# Minibinder substitutions on the bacterial repair protein Vsr

The target is Vsr, a bacterial DNA mismatch repair protein that nicks DNA at T:G mismatches. The sequence used here may be only one domain of it.

Target sequence: MDAAVRERFRRQRRDGTQPETALRSELHRRGRRFRVQYPVPGLPRRRVDIAFTRHRVAVFVDGCFWHGCPDHFVPPIRNRDWWLAKIEANRLRDQDTDRVLRAAGWEPIRVWEHLAPGLMADVVERRLGQE

The binder is a 79-residue helical minibinder.

Starting design: MAEELFRELVRFFGSERSARRFLRDFRRVTGITLEMFLRFADDEDLDNFFDLADEVKENRGGSRRDTDRLYDRFFRRFR

Here is the predicted structure of the unmutated complex.
Amino acid sequence: MDAAVRERFRRQRRDGTQPETALRSELHRRGRRFRVQYPVPGLPRRRVDIAFTRHRVAVFVDGCFWHGCPDHFVPPIRNRDWWLAKIEANRLRDQDTDRVLRAAGWEPIRVWEHLAPGLMADVVERRLGQE
Amino acid sequence: MAEELFRELVRFFGSERSARRFLRDFRRVTGITLEMFLRFADDEDLDNFFDLADEVKENRGGSRRDTDRLYDRFFRRFR
């Protein structure tokens, strides 16, 4: 597989998921300004999906599989225990990220990817209005 | 992104049948779909996925056991 194809998909993956892109478009339509893929203060290898730096609000769009969505998670057919352990490790990493953000004065907000973009934006804007 | 990657695999393997066979075997060995994999693959995981596709293409005409070992080796790179 040639290097240009590899780089295109790496770039596309880092630009965000389809649910993230839909939320960004809706927030932009509502006149909001934000940063994407913003470094977590104190954890430079971790990224906030959508950051409102003025409000100190950190938004994460959580995937139903990797975060164990009760409505949409279907356990893998093979290697189930391995995949469940990886999902639990992701949950613990998310809890640690949220703890670090709160200690730095940020409010972390997690929205499920299965929500309609308007509902996701409503959740986000409610927290922005608590300034 | 899964649909676009599937189209690239069709170009790479030279047929839709070969691309679908690759993805069927990927799911059989790893236990997850391409869509699930892509949700949390980092850059290294993606490179390893593309390396797997290269190795499978190079191993055409090889034994099924040798081909299955390529998928097993890919999966073990996660841990």
């Amino acid at each position: 597989m040639d290097a240009a194809v590899r780089e295109r998909f790496r770039r596309q993956r880092r630009d965000g998921t389809q649910p993230e892109t839909a939320l960004r478009s809706e927030l932009h339509r509502r006149g909001r300004r934000f940063r994407v893929q913003y470094p977590v203060p104190g954890l430079p290898r971790r990224r906030v999906d959508i950051a409102f730096t003025r409000h100190r609000v950190a938004v994460f769009v959580d995937g139903c599989f990797w975060h164990g969505c009760p409505d949409h998670f279907v356990p893998p057919i093979r290697n189930r225990d391995w995949w469940l352990a990886k999902i639990e490790a992701n949950r613990l990493r998310d809890q640690d990220t949220d703890r670090v953000l709160r200690a730095a004065g940020w409010e972390p907000i997690r929205v499920w990817e299965h929500l309609a973009p308007g509902l996701m934006a409503d959740v986000v804007e409610r927290r922005l209005g608590q300034e | 992104m899964a649909e676009e990657l599937f189209r690239e695999l069709v170009r790479f393997f030279g047929s839709e049948r070969s691309a679908r066979r690759f993805l069927r075997d990927f799911r059989r060995v790893t236990g997850i779909t391409l869509e699930m994999f892509l949700r949390f693959a980092d850059d290294e995981d993606l490179d390893n996925f593309f390396d797997l596709a290269d190795e499978v293409k190079e191993n055409r005409g090889g034994s099924r056991r040798d081909t299955d070992r390529l998928y097993d080796r890919f999966f073990r790179r996660f841990r």

All structures and rankings described here were computed; nothing was measured in a laboratory.

The modelled site on Vsr has two characters. One part is strongly basic, with the target's R6, R8, R10, R13 and R14 grouped around the exposed ring of F9. The other is aromatic, built from the target's F65, W66, W82 and W83, with K86 and R93 nearby. In the starting design, binder helices 1 and 4 cover the basic part: L5, L46 and F50 touch F9, while E8, D43, D47, D51 and D54 pair with arginines. Binder residues I32, M36 and F40 meet the aromatic part from the middle of the chain, and F75 and F78 reach it from the C-terminal end. Each mutant below is compared with the reference, meaning the best design so far.

1. The first mutant carried L46G, in binder helix 4. It ranked worse than the starting design, which stayed the reference. L46 had rested against the target's F9 and the carbon chain of R10. Glycine has no side chain to replace that contact, and the mutant's pose was not predicted with confidence. The likely reason is lost hydrophobic contact, perhaps along with a less stable helix, since glycine is flexible.

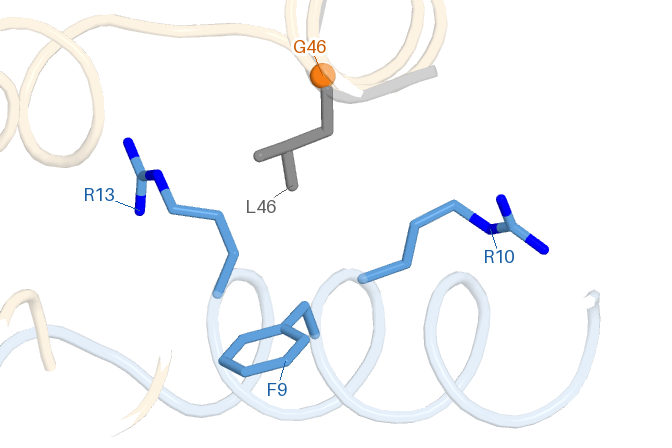
L46G, with the old side chain in gray, the new residue in orange and the target's F9, R10 and R13 in blue, laid onto the earlier design's pose. Each close-up shows one of several predicted models, with close polar atoms joined by dashes; the text follows the consensus of the predictions, so the two can differ.

2. Next came F40R, in the loop after binder helix 3. This substitution was predicted to diminish binding, and the reference did not change. F40 had been in contact with the target's W66. The model gave no reliable placement for the arginine, so its contacts cannot explain the result. One plausible factor is the swap of a greasy ring for a charged chain beside an aromatic residue.

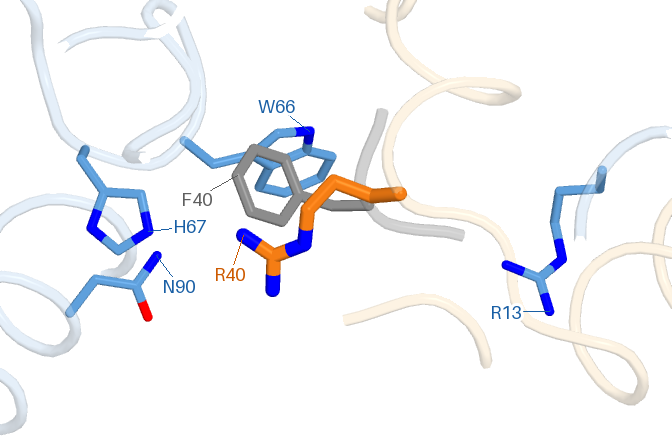
F40R, shown with the target's R13, W66, H67 and N90.

3. D51E lengthened an acidic side chain in binder helix 4 by one carbon. The score barely distinguished this mutant from the reference, which was kept. D51 had formed a salt bridge with the target's R6; E51 held no lasting contact, and the binder's M1 also let go of F9, Q12 and R13. Small gains elsewhere, including L5 against Q12 and I32 against F65, may have offset those losses.

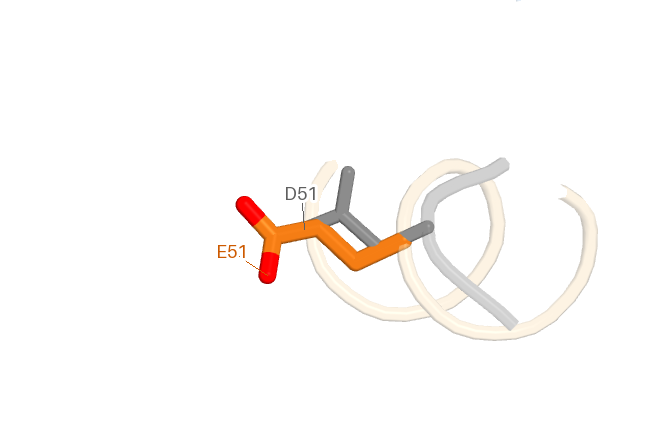
D51E, with the old binder laid onto the new pose and no target residue close enough to be drawn.

4. Two substitutions were made together, F12I in binder helix 1 and D47W in helix 4. The pair was inferior by the score, so the reference stood. F12 had touched the target's M1, while D47 had made salt bridges with R6 and R10 as well as a backbone hydrogen bond to R6. Tryptophan carries no charge to pair with those arginines, which may have contributed. However, the pose was uncertain, and the two changes cannot be judged separately.

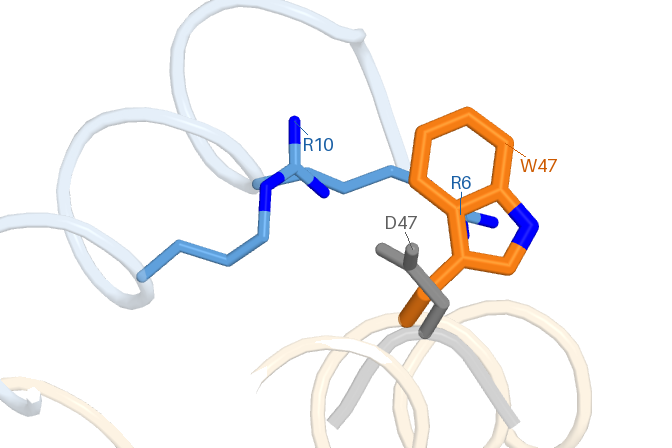
D47W, from the F12I/D47W mutant, laid onto the earlier design's pose with the target's R6 and R10.

5. A41N placed a polar side chain in the loop beside position 40. It was predicted to stabilize the complex and became the new reference. The contacts do not show why. The backbone hydrogen bond from residue 41 to the target's R13 disappeared, leaving N41 only just within reach of that arginine, and the binder's T30 lost its backbone bond to N79. Asparagine may simply suit this polar, exposed loop better than alanine.

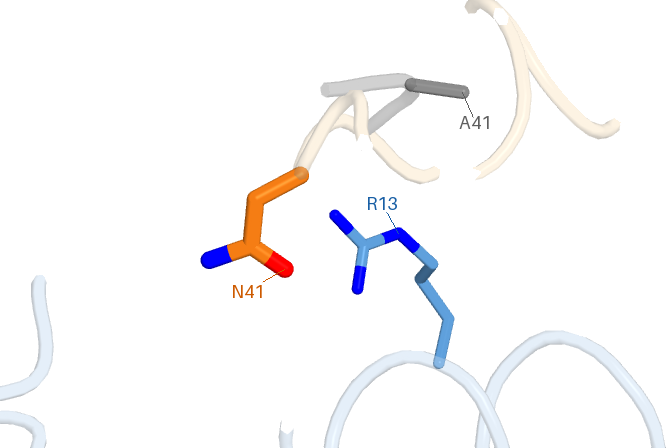
A41N, with the old binder laid onto the new pose beside the target's R13.

6. F75L and F78L then replaced two aromatic rings near the binder's C-terminus. This double mutant ranked far better and was carried forward as the reference. Its contacts hardly moved: residue 75 still touched the target's N79, W82 and W83, and residue 78 still touched W82 and W83. A backbone hydrogen bond from the binder's R28 to R78 was lost. Leucine is smaller and more flexible than phenylalanine, so it may fit more easily against the tryptophans. The shares of the two substitutions remain unknown.

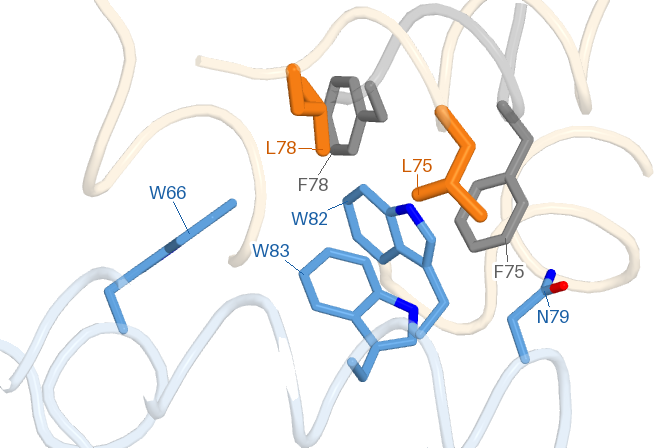
F75L/F78L, shown with the target's W66, N79, W82 and W83.

7. E8Y exchanged an acid in binder helix 1 for an aromatic residue. The predicted ranking was essentially level, and the reference was retained. E8 had paired with the target's R8 and touched V5 and F9. Y8 gave up the salt bridge but kept V5 and F9 and added M1. Extra ring contact probably made up for the missing charge.

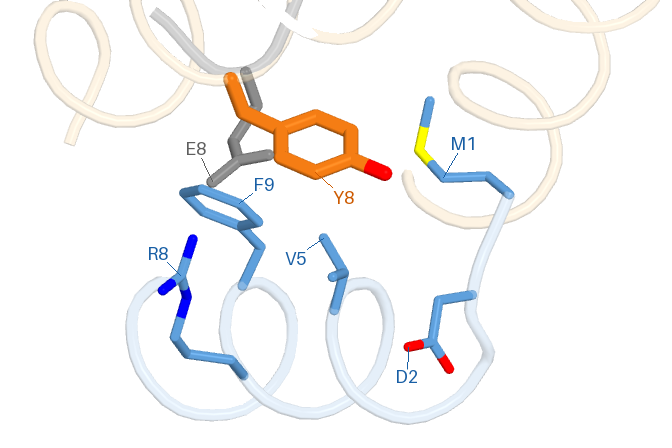
E8Y, shown with the target's M1, D2, V5, R8 and F9.

8. L75M and L78I were tried together on the leucine-bearing reference. They were expected to reduce affinity severely, so both leucines stayed. M75 no longer touched the target's N79, I78 no longer touched W83, and the binder's I32 came away from W66. Since all these side chains are hydrophobic, shape is the likelier issue than polarity, though the pair does not reveal which substitution did more harm.

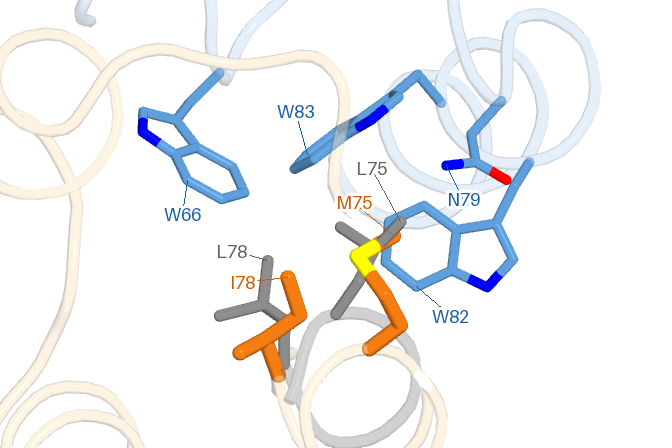
L75M/L78I, shown with the target's W66, N79, W82 and W83.

9. V29R put a long, charged side chain at the start of the stretch where binder helix 2 meets the target. The mutant ranked worse and was not carried forward. The backbone hydrogen bond from residue 29 to the target's N79 survived, so the listed contacts do not account for the drop. An added positive charge near the target's R78 is one possible cause.

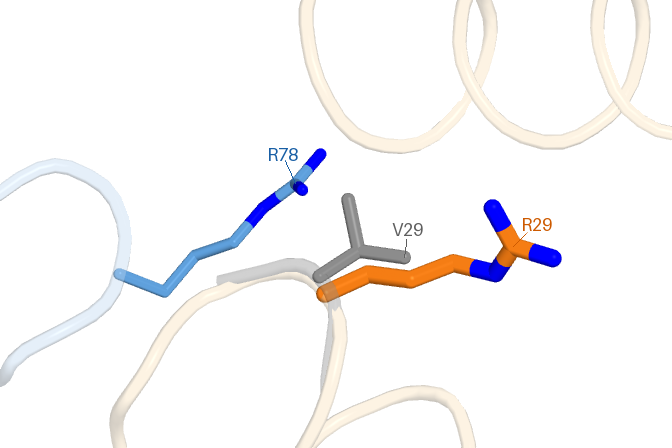
V29R, shown beside the target's R78.

10. T30S and F40R were combined, the second returning to a position tested earlier on a different background. Together they left the predicted ranking about where it was, and the reference remained. S30 preserved the backbone hydrogen bond to the target's W83. This time R40 had a confident position: it touched W66 and formed a backbone hydrogen bond to R13, but sat near the like charges of K86 and R93. The binder's N41 gained a hydrogen bond to Q37. These gains and the charge repulsion may have roughly cancelled.

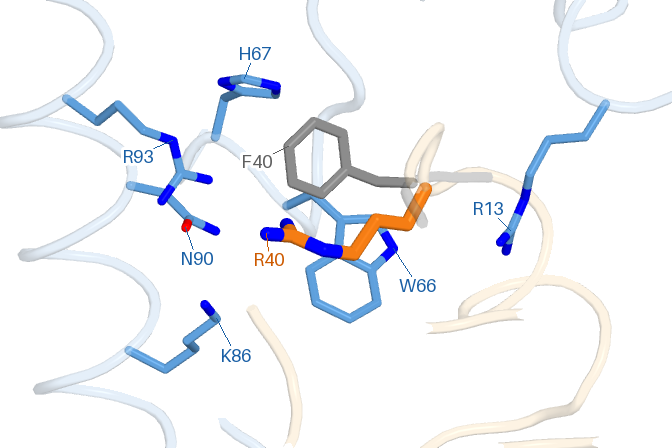
F40R, from the T30S/F40R mutant, with the target's R13, W66, H67, K86, N90 and R93.

11. L78Y brought an aromatic ring back to the binder's C-terminal loop. It was predicted to destabilize the complex strongly, and L78 was kept. Y78 still touched the target's W82 but exchanged W83 for K86. Around it, I32 and F40 both lost W66, and the backbone bond from the binder's R79 to K86 broke. The larger, partly polar ring probably disturbed its neighbors.

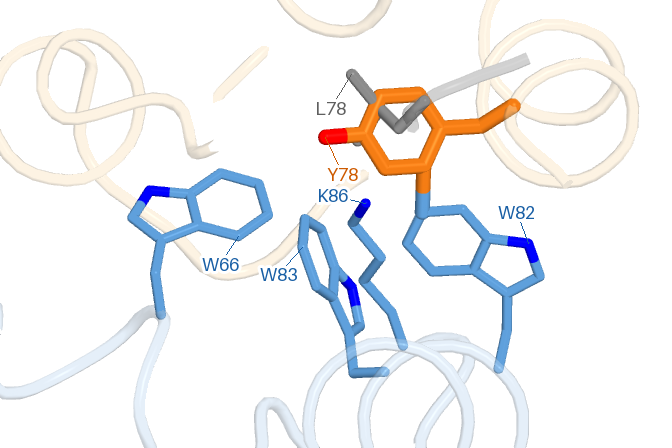
L78Y, shown with the target's W66, W82, W83 and K86.

12. L78V tested a shorter hydrophobic side chain at the same position. Again the mutant was inferior by the score, though not as drastically as the tyrosine version, and the reference held. V78 touched the target's W66 and W82 but missed W83. Its smaller side chain offers less surface to cover the tryptophans, which fits the result.

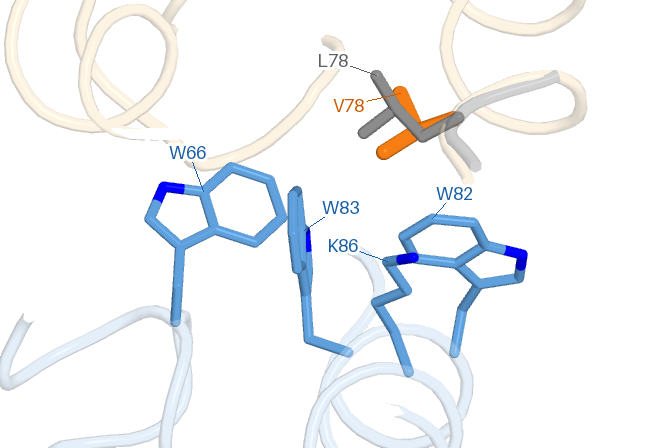
L78V, shown with the target's W66, W82, W83 and K86.

13. M36Y changed a flexible hydrophobic residue in binder helix 3 to an aromatic one. Predicted binding fell sharply, and M36 stayed in the reference. Yet the listed contacts were identical: both residues touched the target's F65 and made a backbone hydrogen bond to W66. Tyrosine's rigid bulk or its polar hydroxyl may be poorly accommodated here, but the contacts alone do not show it.

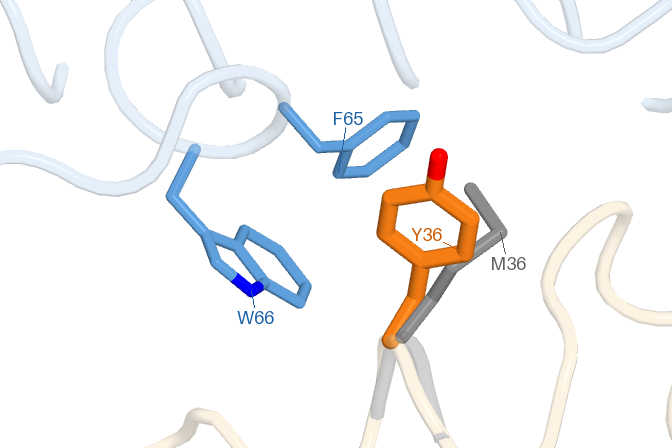
M36Y, shown with the target's F65 and W66.

14. V29Y revisited the helix 2 position with a large, uncharged residue. The substitution was expected to reduce affinity, and valine was retained. Y29 kept the backbone hydrogen bond to the target's N79 and even added one to R78, so bonding does not explain the loss. Because arginine also ranked worse here, side-chain size may matter more than charge.

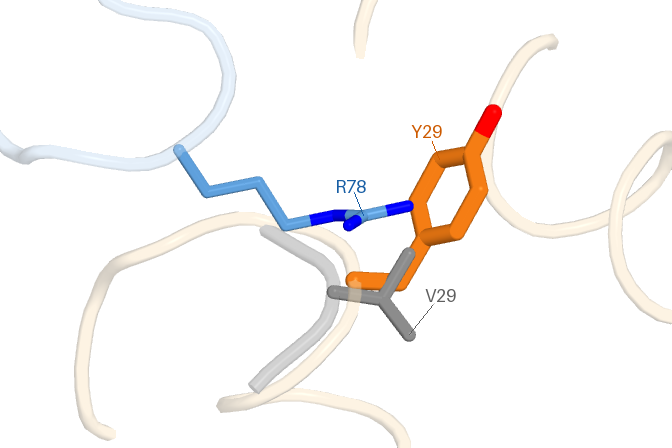
V29Y, shown beside the target's R78.

15. L46Y returned to helix 4, at the position where glycine had been tried. This mutant ranked worse, leaving the reference as it was. Y46 held on to the target's F9 but traded R10 for R13. Tyrosine is bulkier and more polar than leucine, and the site may have less room for it.

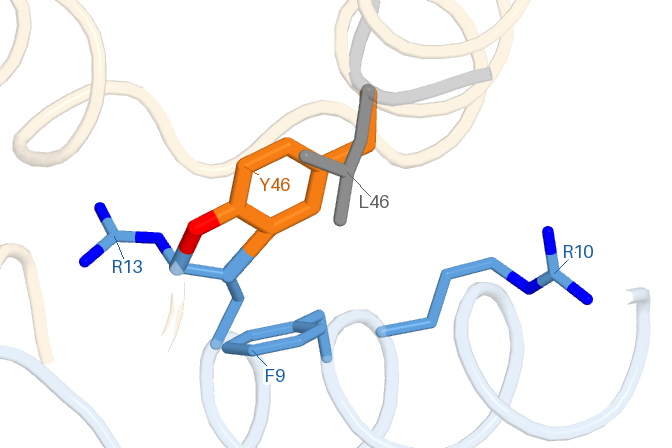
L46Y, shown with the target's F9, R10 and R13.

16. F40R was now made alone on the current reference. It was predicted to boost binding and became the new reference. R40 kept contact with the target's W66 despite lying near the positive K86 and R93, and N41 gained a hydrogen bond to Q37. Arginine's long carbon chain can cover a tryptophan while its charge stays in water, which may help. The same substitution had ranked worse in the starting design, so its value seems to depend on the surrounding residues.

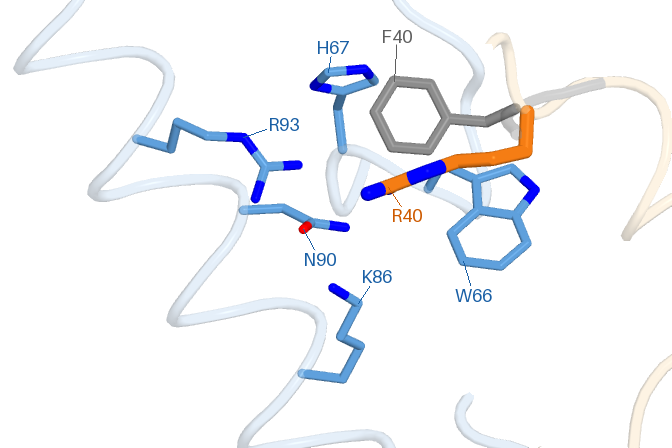
F40R, shown with the target's W66, H67, K86, N90 and R93.

17. D47Q removed a negative charge from binder helix 4 while keeping a polar side chain. The mutant scored about even with the reference, which was not replaced. D47 had a salt bridge with the target's R10; Q47 instead formed hydrogen bonds to R6 and R10, and the backbone bond to R6 persisted. Those polar contacts probably compensated for the lost charge.

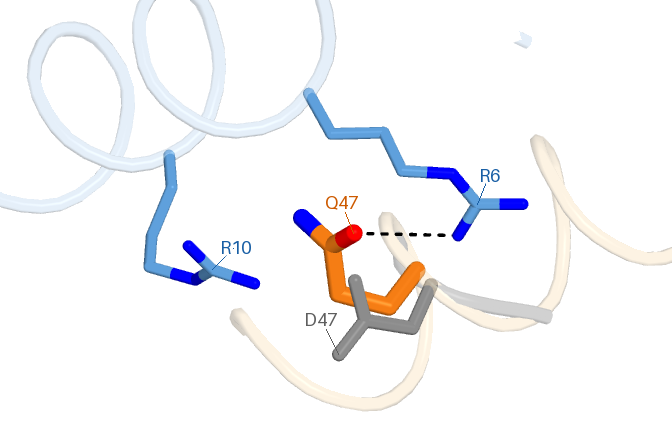
D47Q, shown with the target's R6 and R10.

18. R11K exchanged one positive residue for another in binder helix 1. No meaningful change was predicted, and the reference stood. Neither side chain held a lasting contact with the target, so a conservative swap had little to alter.

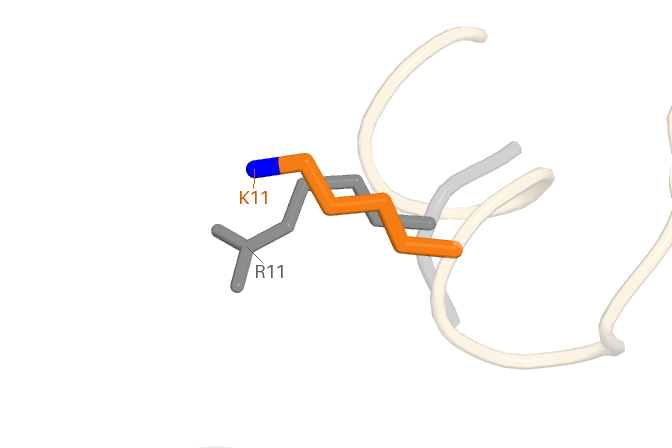
R11K, with no target residue close enough to be drawn.

The best design overall is therefore the mutant from trial 16, which carries F40R/A41N/F75L/F78L and ranks far better than the starting design.

Final design: MAEELFRELVRFFGSERSARRFLRDFRRVTGITLEMFLRRNDDEDLDNFFDLADEVKENRGGSRRDTDRLYDRFLRRLR

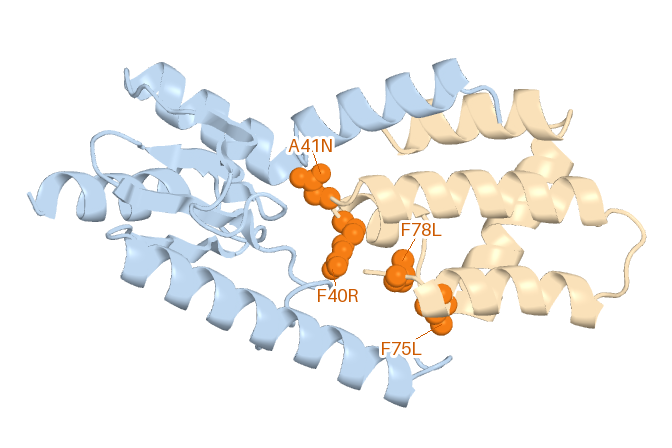
The whole final complex, with the target in pale blue, the binder in pale orange and the side chains that differ from the start as orange spheres.

What does this target want from a binder? Against the tryptophans W82 and W83, the predictions favor leucine at binder positions 75 and 78. At 78, valine and tyrosine each ranked worse alone. The evidence at 75 is less direct, because it was only ever changed together with 78. M36, beside F65, is best left as methionine rather than tyrosine, and V29 is best kept small.

Around F9, the predictions favor leucine at position 46, where both glycine and tyrosine fell short. The basic patch calls for acidic or polar partners on helices 1 and 4, but single sites show tolerance: D51E, D47Q and E8Y changed little. Tryptophan at 47 looks risky, although it was tested only alongside F12I.

In the loop facing W66, the predictions favor asparagine at 41 and, once the other changes are in place, arginine at 40. That last preference deserves a fresh test whenever the surrounding sequence changes.